Client: The target is a peptidase S74 domain-containing protein from Sphingomonadaceae: MGWKAVRDHYRIEHLVQVTSAGICIGSPYIHNIIVISLDRGEIVRRWGTPHDGSLGRYLDEMDADPFKLADLVAQADVFERSMSVFTYEGGDIVEKQCEELGYPNVTHDGCMQYENTFSPDAGLVRVWAIDSAKAGIEWMTEAVENAQRDLRERVERLNQRKADLEKLQGEASA

The starting minibinder is: GQLMFDPRPGQRMTASEEDGENVIRFRNKDEKKGRKIALEIIKDAKEIDPNFEVTQEYDPDKNEMIIRIKER

In silico complex, binder last:
């Protein structure tokens, strides 16, 4: 997969990373201004009206030769350096390789090195993973309690409507 | 609609489309810290497209920041 080949060919100054949506061009929080599919090497997202600046230039160049874009995506990227960095994915500590450490650099697979989840120190990453799991349990526990309350309220409303109908039908019979 | 953000890992953010707007939600018990994070997101959005209509709101009952982004 050729996220680096794409970045280098079009001289992209924006952040280029790989997510489940594809090769994403954007900023750290708005990462998906332009999205290119991994399977077909095609633009699948163009956020907003085309811009006159660098974003517009990338789109114009890609649209002018869609076969070149698809070829770049299909390439195997070449990296000059390979350094270890760690992150977590759920309950797993994962080792990845990168050319340069630190946010907002990406790993060889195109994953952005967020400061709060990536570190060359695996022990620190384990601490972060545990803290994340604890916070997730707290949040999901509250979400479950809220859903249970909503269910009880809906059941009460349903029962009231049944009682209303029963009363009206009984009065009509009388 | 398409989600605008890939929420930053470890921030426990969600992104959705609600009533034709892109909506980002995250919990923070400290409203001041939540608003600081929200301002960073808003600054980033407006640097990409200054025509975005962006609002922020804090729900003290849920300890939740809500950021709404509308394309023009």

Consultant: Every structure and binding effect here is a computer prediction, not a measurement.

Client: The first step changes the binder's aspartate 44 to alanine and glutamate 71 to aspartate. What do the original residues touch?

Consultant: Asp44, in the binder's first helix, hydrogen-bonds to target Ser27 and rests against Tyr29. Glu71, in a loop, lies against target Trp47. The pair ranks worse than the starting design, which remains the baseline. No reliable binding arrangement emerges, and this step cannot separate the two changes.

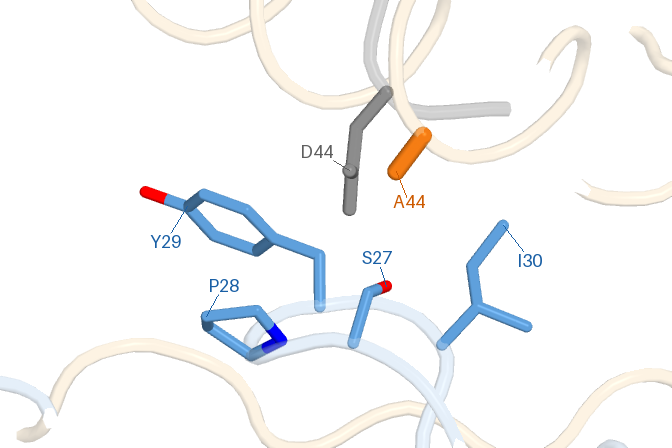
Aspartate 44 to alanine near target Ser27, Pro28, Tyr29 and Ile30, with the old side chain gray, the new one orange and target residues blue. Only one of the repeated predictions is pictured each time, with dashes for its possible hydrogen bonds; the text counts only contacts that most of the models share.

Client: What about leucine 3 to phenylalanine with arginine 27 to histidine?

Consultant: The binder's loop residue Leu3 has no lasting contact, while Arg27, on its second strand, leans on target Trp139. The pair is predicted to be neutral and is not kept. Phe3 reaches target Asn32 and Trp47, but His27 loses touch, so a gain may offset a loss.

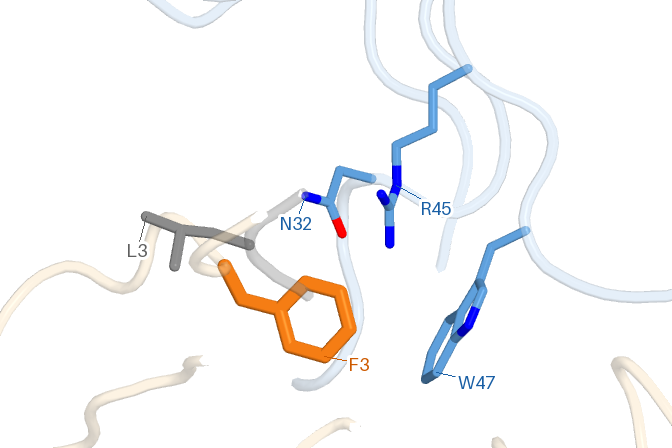
Leucine 3 to phenylalanine, with target Asn32, Arg45 and Trp47.

Client: And aspartate 44 to alanine alone?

Consultant: This tests the contacts with target Ser27 and Tyr29 separately. The change is predicted to be deleterious, again leaving the binder's placement uncertain. Alanine's methyl group has little reach and cannot hydrogen-bond, which may leave this target loop poorly supported.

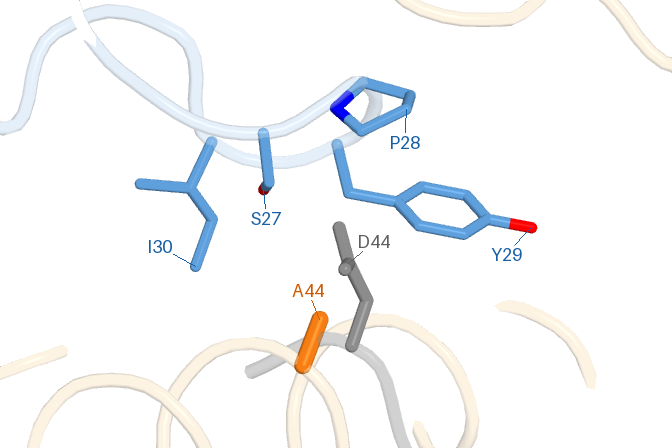
Aspartate 44 to alanine, beside target Ser27, Pro28, Tyr29 and Ile30.

Client: How does aspartate 44 to methionine fare?

Consultant: A long, nonpolar side chain replaces the one bonded to target Ser27. It is inferior by the score, with no dependable pose. Extra length alone apparently does not make up for the polar contact, so Asp44 stays.

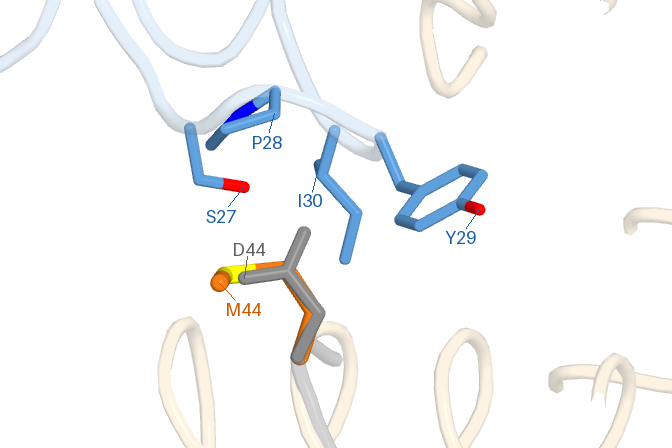
Aspartate 44 to methionine, laid onto the earlier design's pose, with target Ser27, Pro28, Tyr29 and Ile30.

Client: What happens with isoleucine 41 to threonine?

Consultant: Ile41, also in the binder's first helix, sits against target Tyr29. The modelled interface deteriorates, and the binder has no well-defined position. Threonine keeps the branching but is smaller and more polar, so it probably covers the aromatic ring less well.

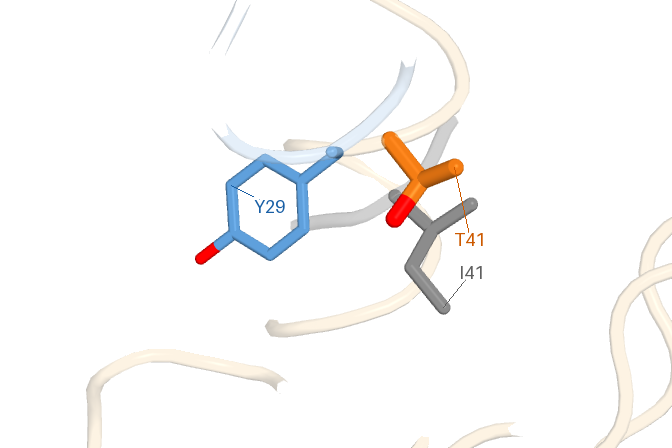
Isoleucine 41 to threonine, next to target Tyr29.

Client: And isoleucine 41 to methionine?

Consultant: This keeps a nonpolar side chain at the Tyr29 contact, but a flexible, unbranched one. It also ranks worse, without a trustworthy pose. The two substitutions together suggest that both isoleucine's shape and its hydrophobicity matter, and Ile41 is retained.

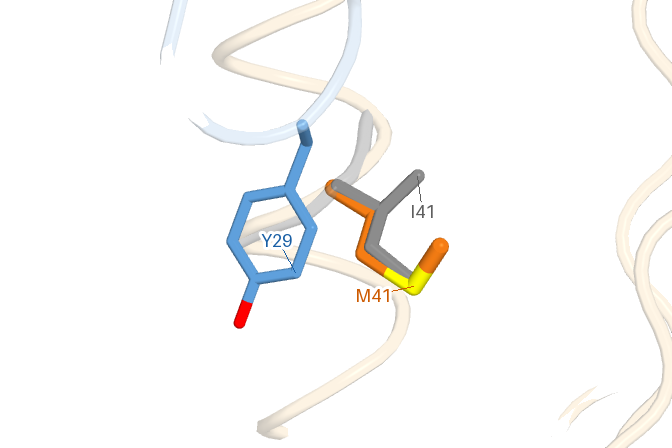
Isoleucine 41 to methionine, laid onto the earlier design's pose, with target Tyr29.

Client: What does glutamate 71 to threonine do?

Consultant: It shortens and neutralizes the side chain lying on target Trp47. The design ranks about level, and the baseline stands. Thr71 still meets Trp47, but the binder shifts. Its Leu3, Pro9 and Ile37 reach target Trp47, Thr117 and Tyr29, respectively, while contacts with target Trp139, Glu138 and His51 disappear. This looks like an even trade.

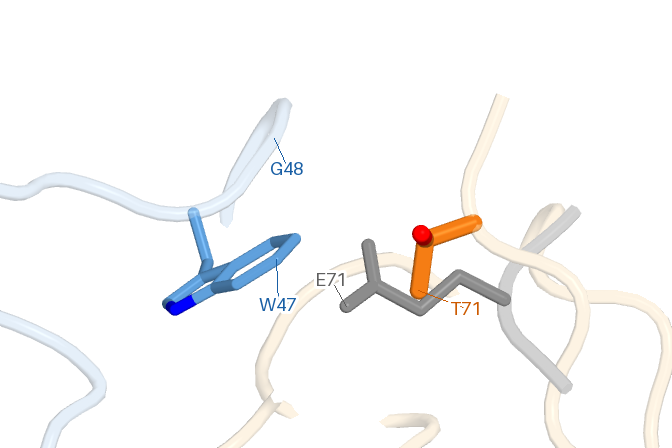
Glutamate 71 to threonine, with target Trp47 and Gly48.

Client: Suppose glutamine 2 to leucine accompanies aspartate 44 to methionine?

Consultant: Gln2, in the binder's opening loop, has no regular partner, and Asp44 contacts target Ser27 and Tyr29. The combination is predicted to be neutral and is not carried forward. In a shifted pose, Met44 nestles among target His14, Gly26, Ser27, Ile30 and Ile33, so methionine can fit here in some settings. Leu2 only grazes target Trp47, which hardly explains why the pair fares better than Met44 alone.

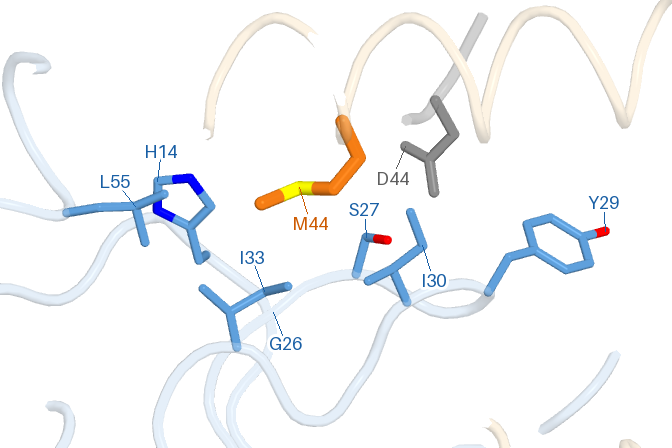
Aspartate 44 to methionine, among target His14, Gly26, Ser27, Tyr29, Ile30, Ile33 and Leu55.

Client: How about aspartate 6 to threonine with glutamine 11 to glutamate?

Consultant: Both lie in the binder's opening loop, where Asp6 just brushes target Tyr114 and Gln11 has no consistent contact. The modelled interface improves, and this becomes the baseline. Thr6 forms a backbone-to-backbone hydrogen bond with target Tyr29, and both touches and hydrogen-bonds to His31. Glu11 lies against Tyr29 and hydrogen-bonds to it.

The binder moves, bringing its Leu3 to target Trp47 and its Met4 to Asn32 and Arg45, while giving up its Arg27 contact with Trp139 and its Lys29 salt bridge to Glu138. Firmer anchoring around Tyr29 plausibly outweighs those losses, though neither change can be credited alone.

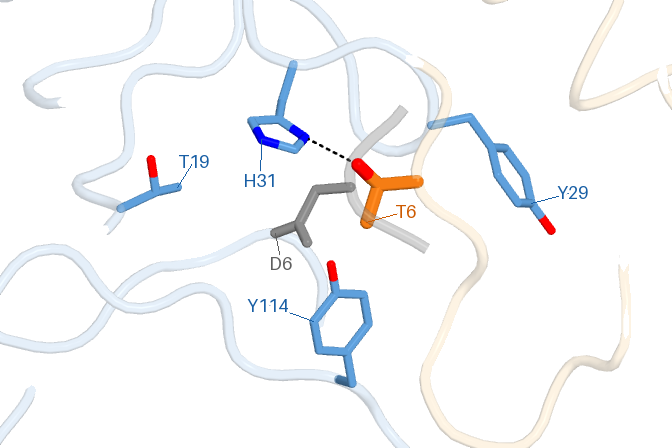
Aspartate 6 to threonine, with target Thr19, Tyr29, His31 and Tyr114.

Client: What follows from arginine 12 to lysine?

Consultant: In the new baseline, this binder loop residue rests on target Trp139. The ranking is essentially unchanged, and Arg12 stays. Lys12 makes no persistent contact, suggesting that touching Trp139 contributes little.

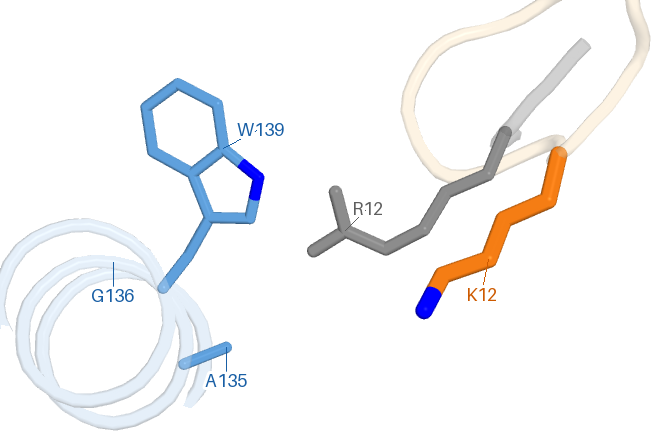
Arginine 12 to lysine, near target Ala135, Gly136 and Trp139.

Client: And arginine 8 to lysine?

Consultant: The binder's Arg8 lies against target Tyr29, Tyr103 and Tyr114, hydrogen-bonds to Tyr103 and forms a salt bridge with Glu115. Lysine is superior by the score and joins the baseline. It keeps the tyrosine packing and the salt bridge, although the Tyr103 hydrogen bond goes, as does binder Met4's contact with Asn32. Its slimmer charged tip may fit more easily among the rings, but the contacts alone do not explain the gain.

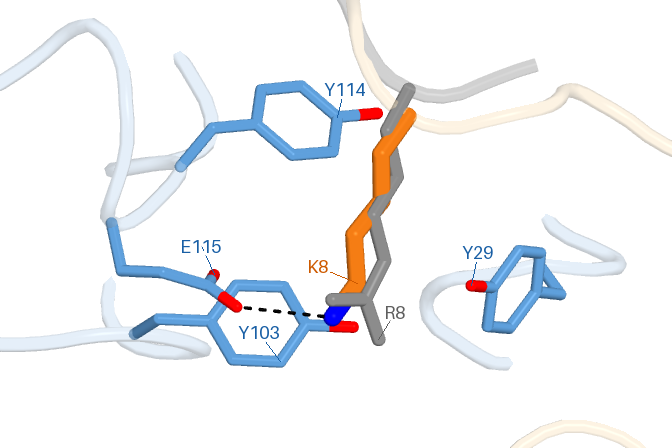
Arginine 8 to lysine, among target Tyr29, Tyr103, Tyr114 and Glu115.

Client: What about glutamate 47 to tyrosine in the binder?

Consultant: This helix residue makes a backbone hydrogen bond to target His14. The change is predicted to be neutral and is not adopted. Tyr47 keeps that bond, leans on His14 and hydrogen-bonds to the backbone of target Glu13, while binder Met4 regains Asn32. Added contacts do not necessarily improve a prediction.

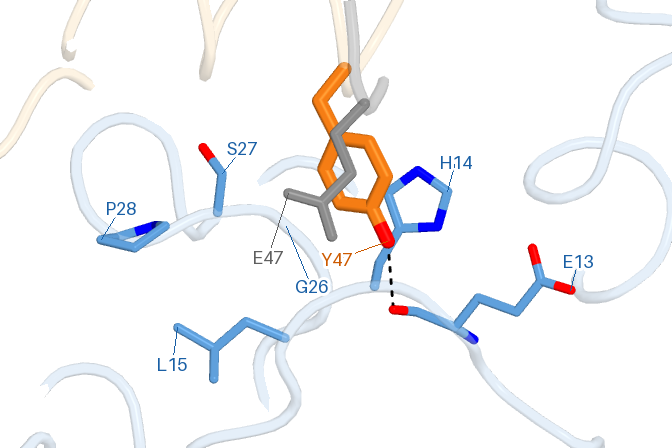
Glutamate 47 to tyrosine, with target Glu13, His14, Leu15, Gly26, Ser27 and Pro28.

Client: How do proline 9 to glutamate and glutamate 47 to alanine do together?

Consultant: The binder's Pro9 sits against target Tyr114 and Thr117, with a backbone hydrogen bond to Asn116, and Glu47 has its bond to His14. The pair is predicted to be deleterious and is dropped. Glu9 keeps only the Asn116 bond, and Ala47 loses contact. As the pose shifts, binder Gln2 and Met4 find new partners, but Thr6 loses its backbone bond to Tyr29 and Leu3 leaves target Trp47. Losing proline's rigid ring may loosen the loop, though either change could be responsible.

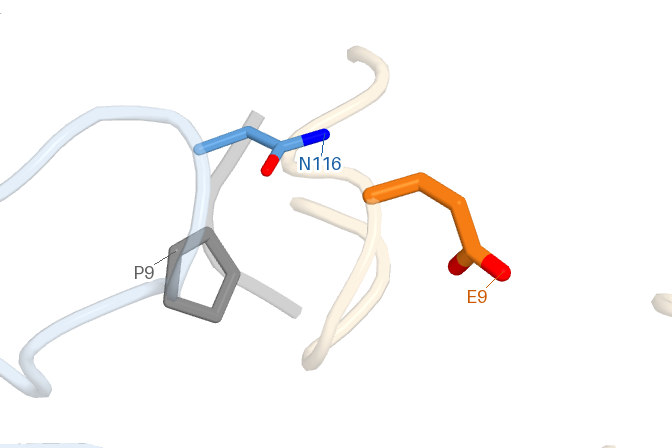
Proline 9 to glutamate beside target Asn116, with the old binder laid onto the new pose.

Client: What of lysine 8 to tryptophan with glutamate 71 to histidine?

Consultant: Lys8 sits among the target's tyrosines and pairs with Glu115, while Glu71 touches target Trp47. This design ranks far worse, so the baseline holds. Trp8 merely skims target Asn116, and His71 touches Gly48 and bonds to its backbone. The displaced binder gains contacts through Arg27, but loses hydrogen bonds from Thr6 and Glu11 to Tyr29 and from Pro9 to Asn116. A bulky, uncharged ring probably suits the lysine's site poorly, though His71 may share the blame.

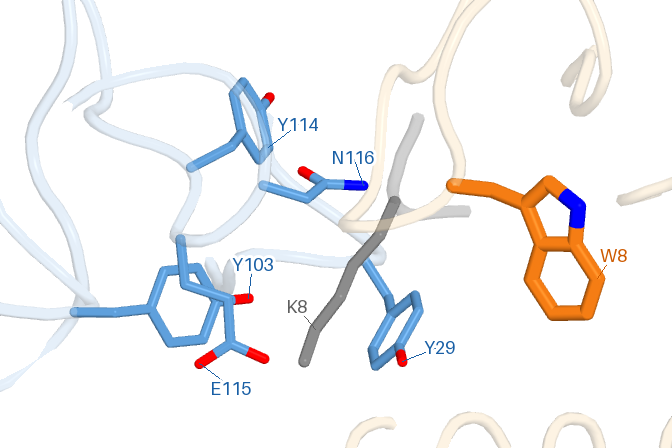
Lysine 8 to tryptophan, with target Tyr29, Tyr103, Tyr114, Glu115 and Asn116.

Client: And threonine 6 to tryptophan with glutamate 71 to phenylalanine?

Consultant: Thr6 bonds to target Tyr29 and His31, and Glu71 lies on target Trp47. The modelled interface deteriorates sharply, and neither change is kept. Trp6 makes only glancing contact with target Tyr114, and Phe71 rests on Gly48. The binder shifts and picks up contacts elsewhere, but its Leu3 leaves Trp47, Lys8 leaves Tyr114 and Glu11 loses its Tyr29 bond. Tryptophan may be too large for the loop's close approach, although the two changes are not separated.

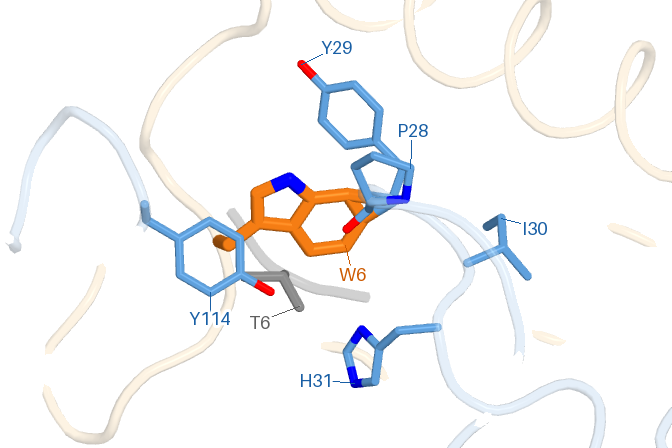
Threonine 6 to tryptophan near target Pro28, Tyr29, Ile30, His31 and Tyr114, with the old binder laid onto the new pose.

Client: What does methionine 4 to glutamate do?

Consultant: Met4, in the binder's opening loop, lies against target Arg45. The change is predicted to be beneficial and enters the baseline. Glu4 preserves that contact, adds a salt bridge to Arg45, and touches and hydrogen-bonds to target Asn32. A carboxylate likely complements these positive and polar neighbors better than methionine can.

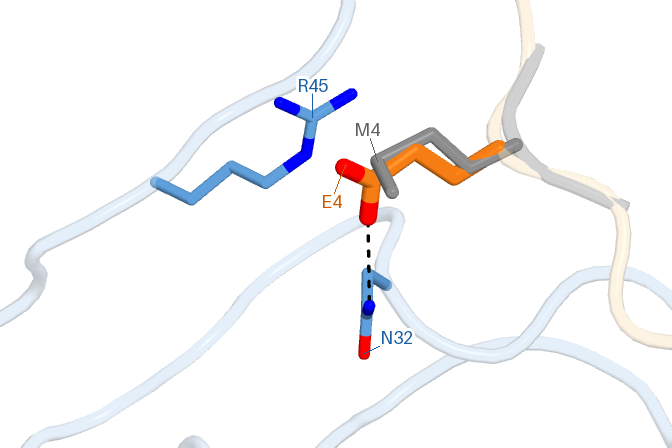
Methionine 4 to glutamate, with target Asn32 and Arg45.

Client: Which design is best overall?

Consultant: This latest one, which carries Glu4, Thr6, Lys8 and Glu11. It ranks far better than the start, and its interface is predicted with confidence. Its sequence is: GQLEFTPKPGERMTASEEDGENVIRFRNKDEKKGRKIALEIIKDAKEIDPNFEVTQEYDPDKNEMIIRIKER

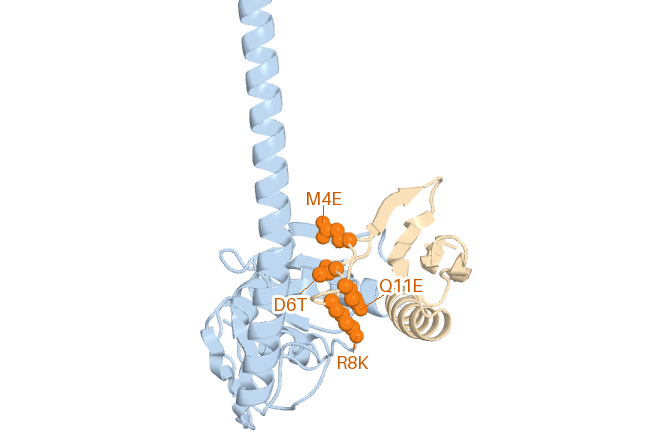
The whole final complex, with the target pale blue, the binder pale orange and side chains that differ from the start as orange spheres.

Client: So what does this target want from a binder?

Consultant: The predictions favor surrounding target Tyr29 from both a loop and a helix. The binder's loop supplies Phe5 and Met13 for packing, a small Thr6 whose backbone bonds to Tyr29, and Glu11 as a hydrogen-bond partner. The helix supplies branched, nonpolar Ile41 and short, polar Asp44, which in the final model bonds to Tyr29's backbone.

Around that center, they favor matched charges: lysine at binder position 8, among the tyrosines and paired with target Glu115, and glutamate at position 4, facing target Arg45 and Asn32. Nonpolar side chains complete the modelled interface, with binder Pro9 on target Tyr114 and Thr117, Ile48 on Ile30 and Ile33, and Leu3 and Phe52 on Trp47. Contacts with target Trp139 and Glu138 appear dispensable.

The predictions argue against replacing Ile41 or changing Asp44 alone. Less certainly, because the changes come in pairs, they disfavor losing Pro9 or placing bulky aromatics at binder positions 6, 8 and 71. New contacts at the edges do not appear to repay a weaker modelled hold on Tyr29.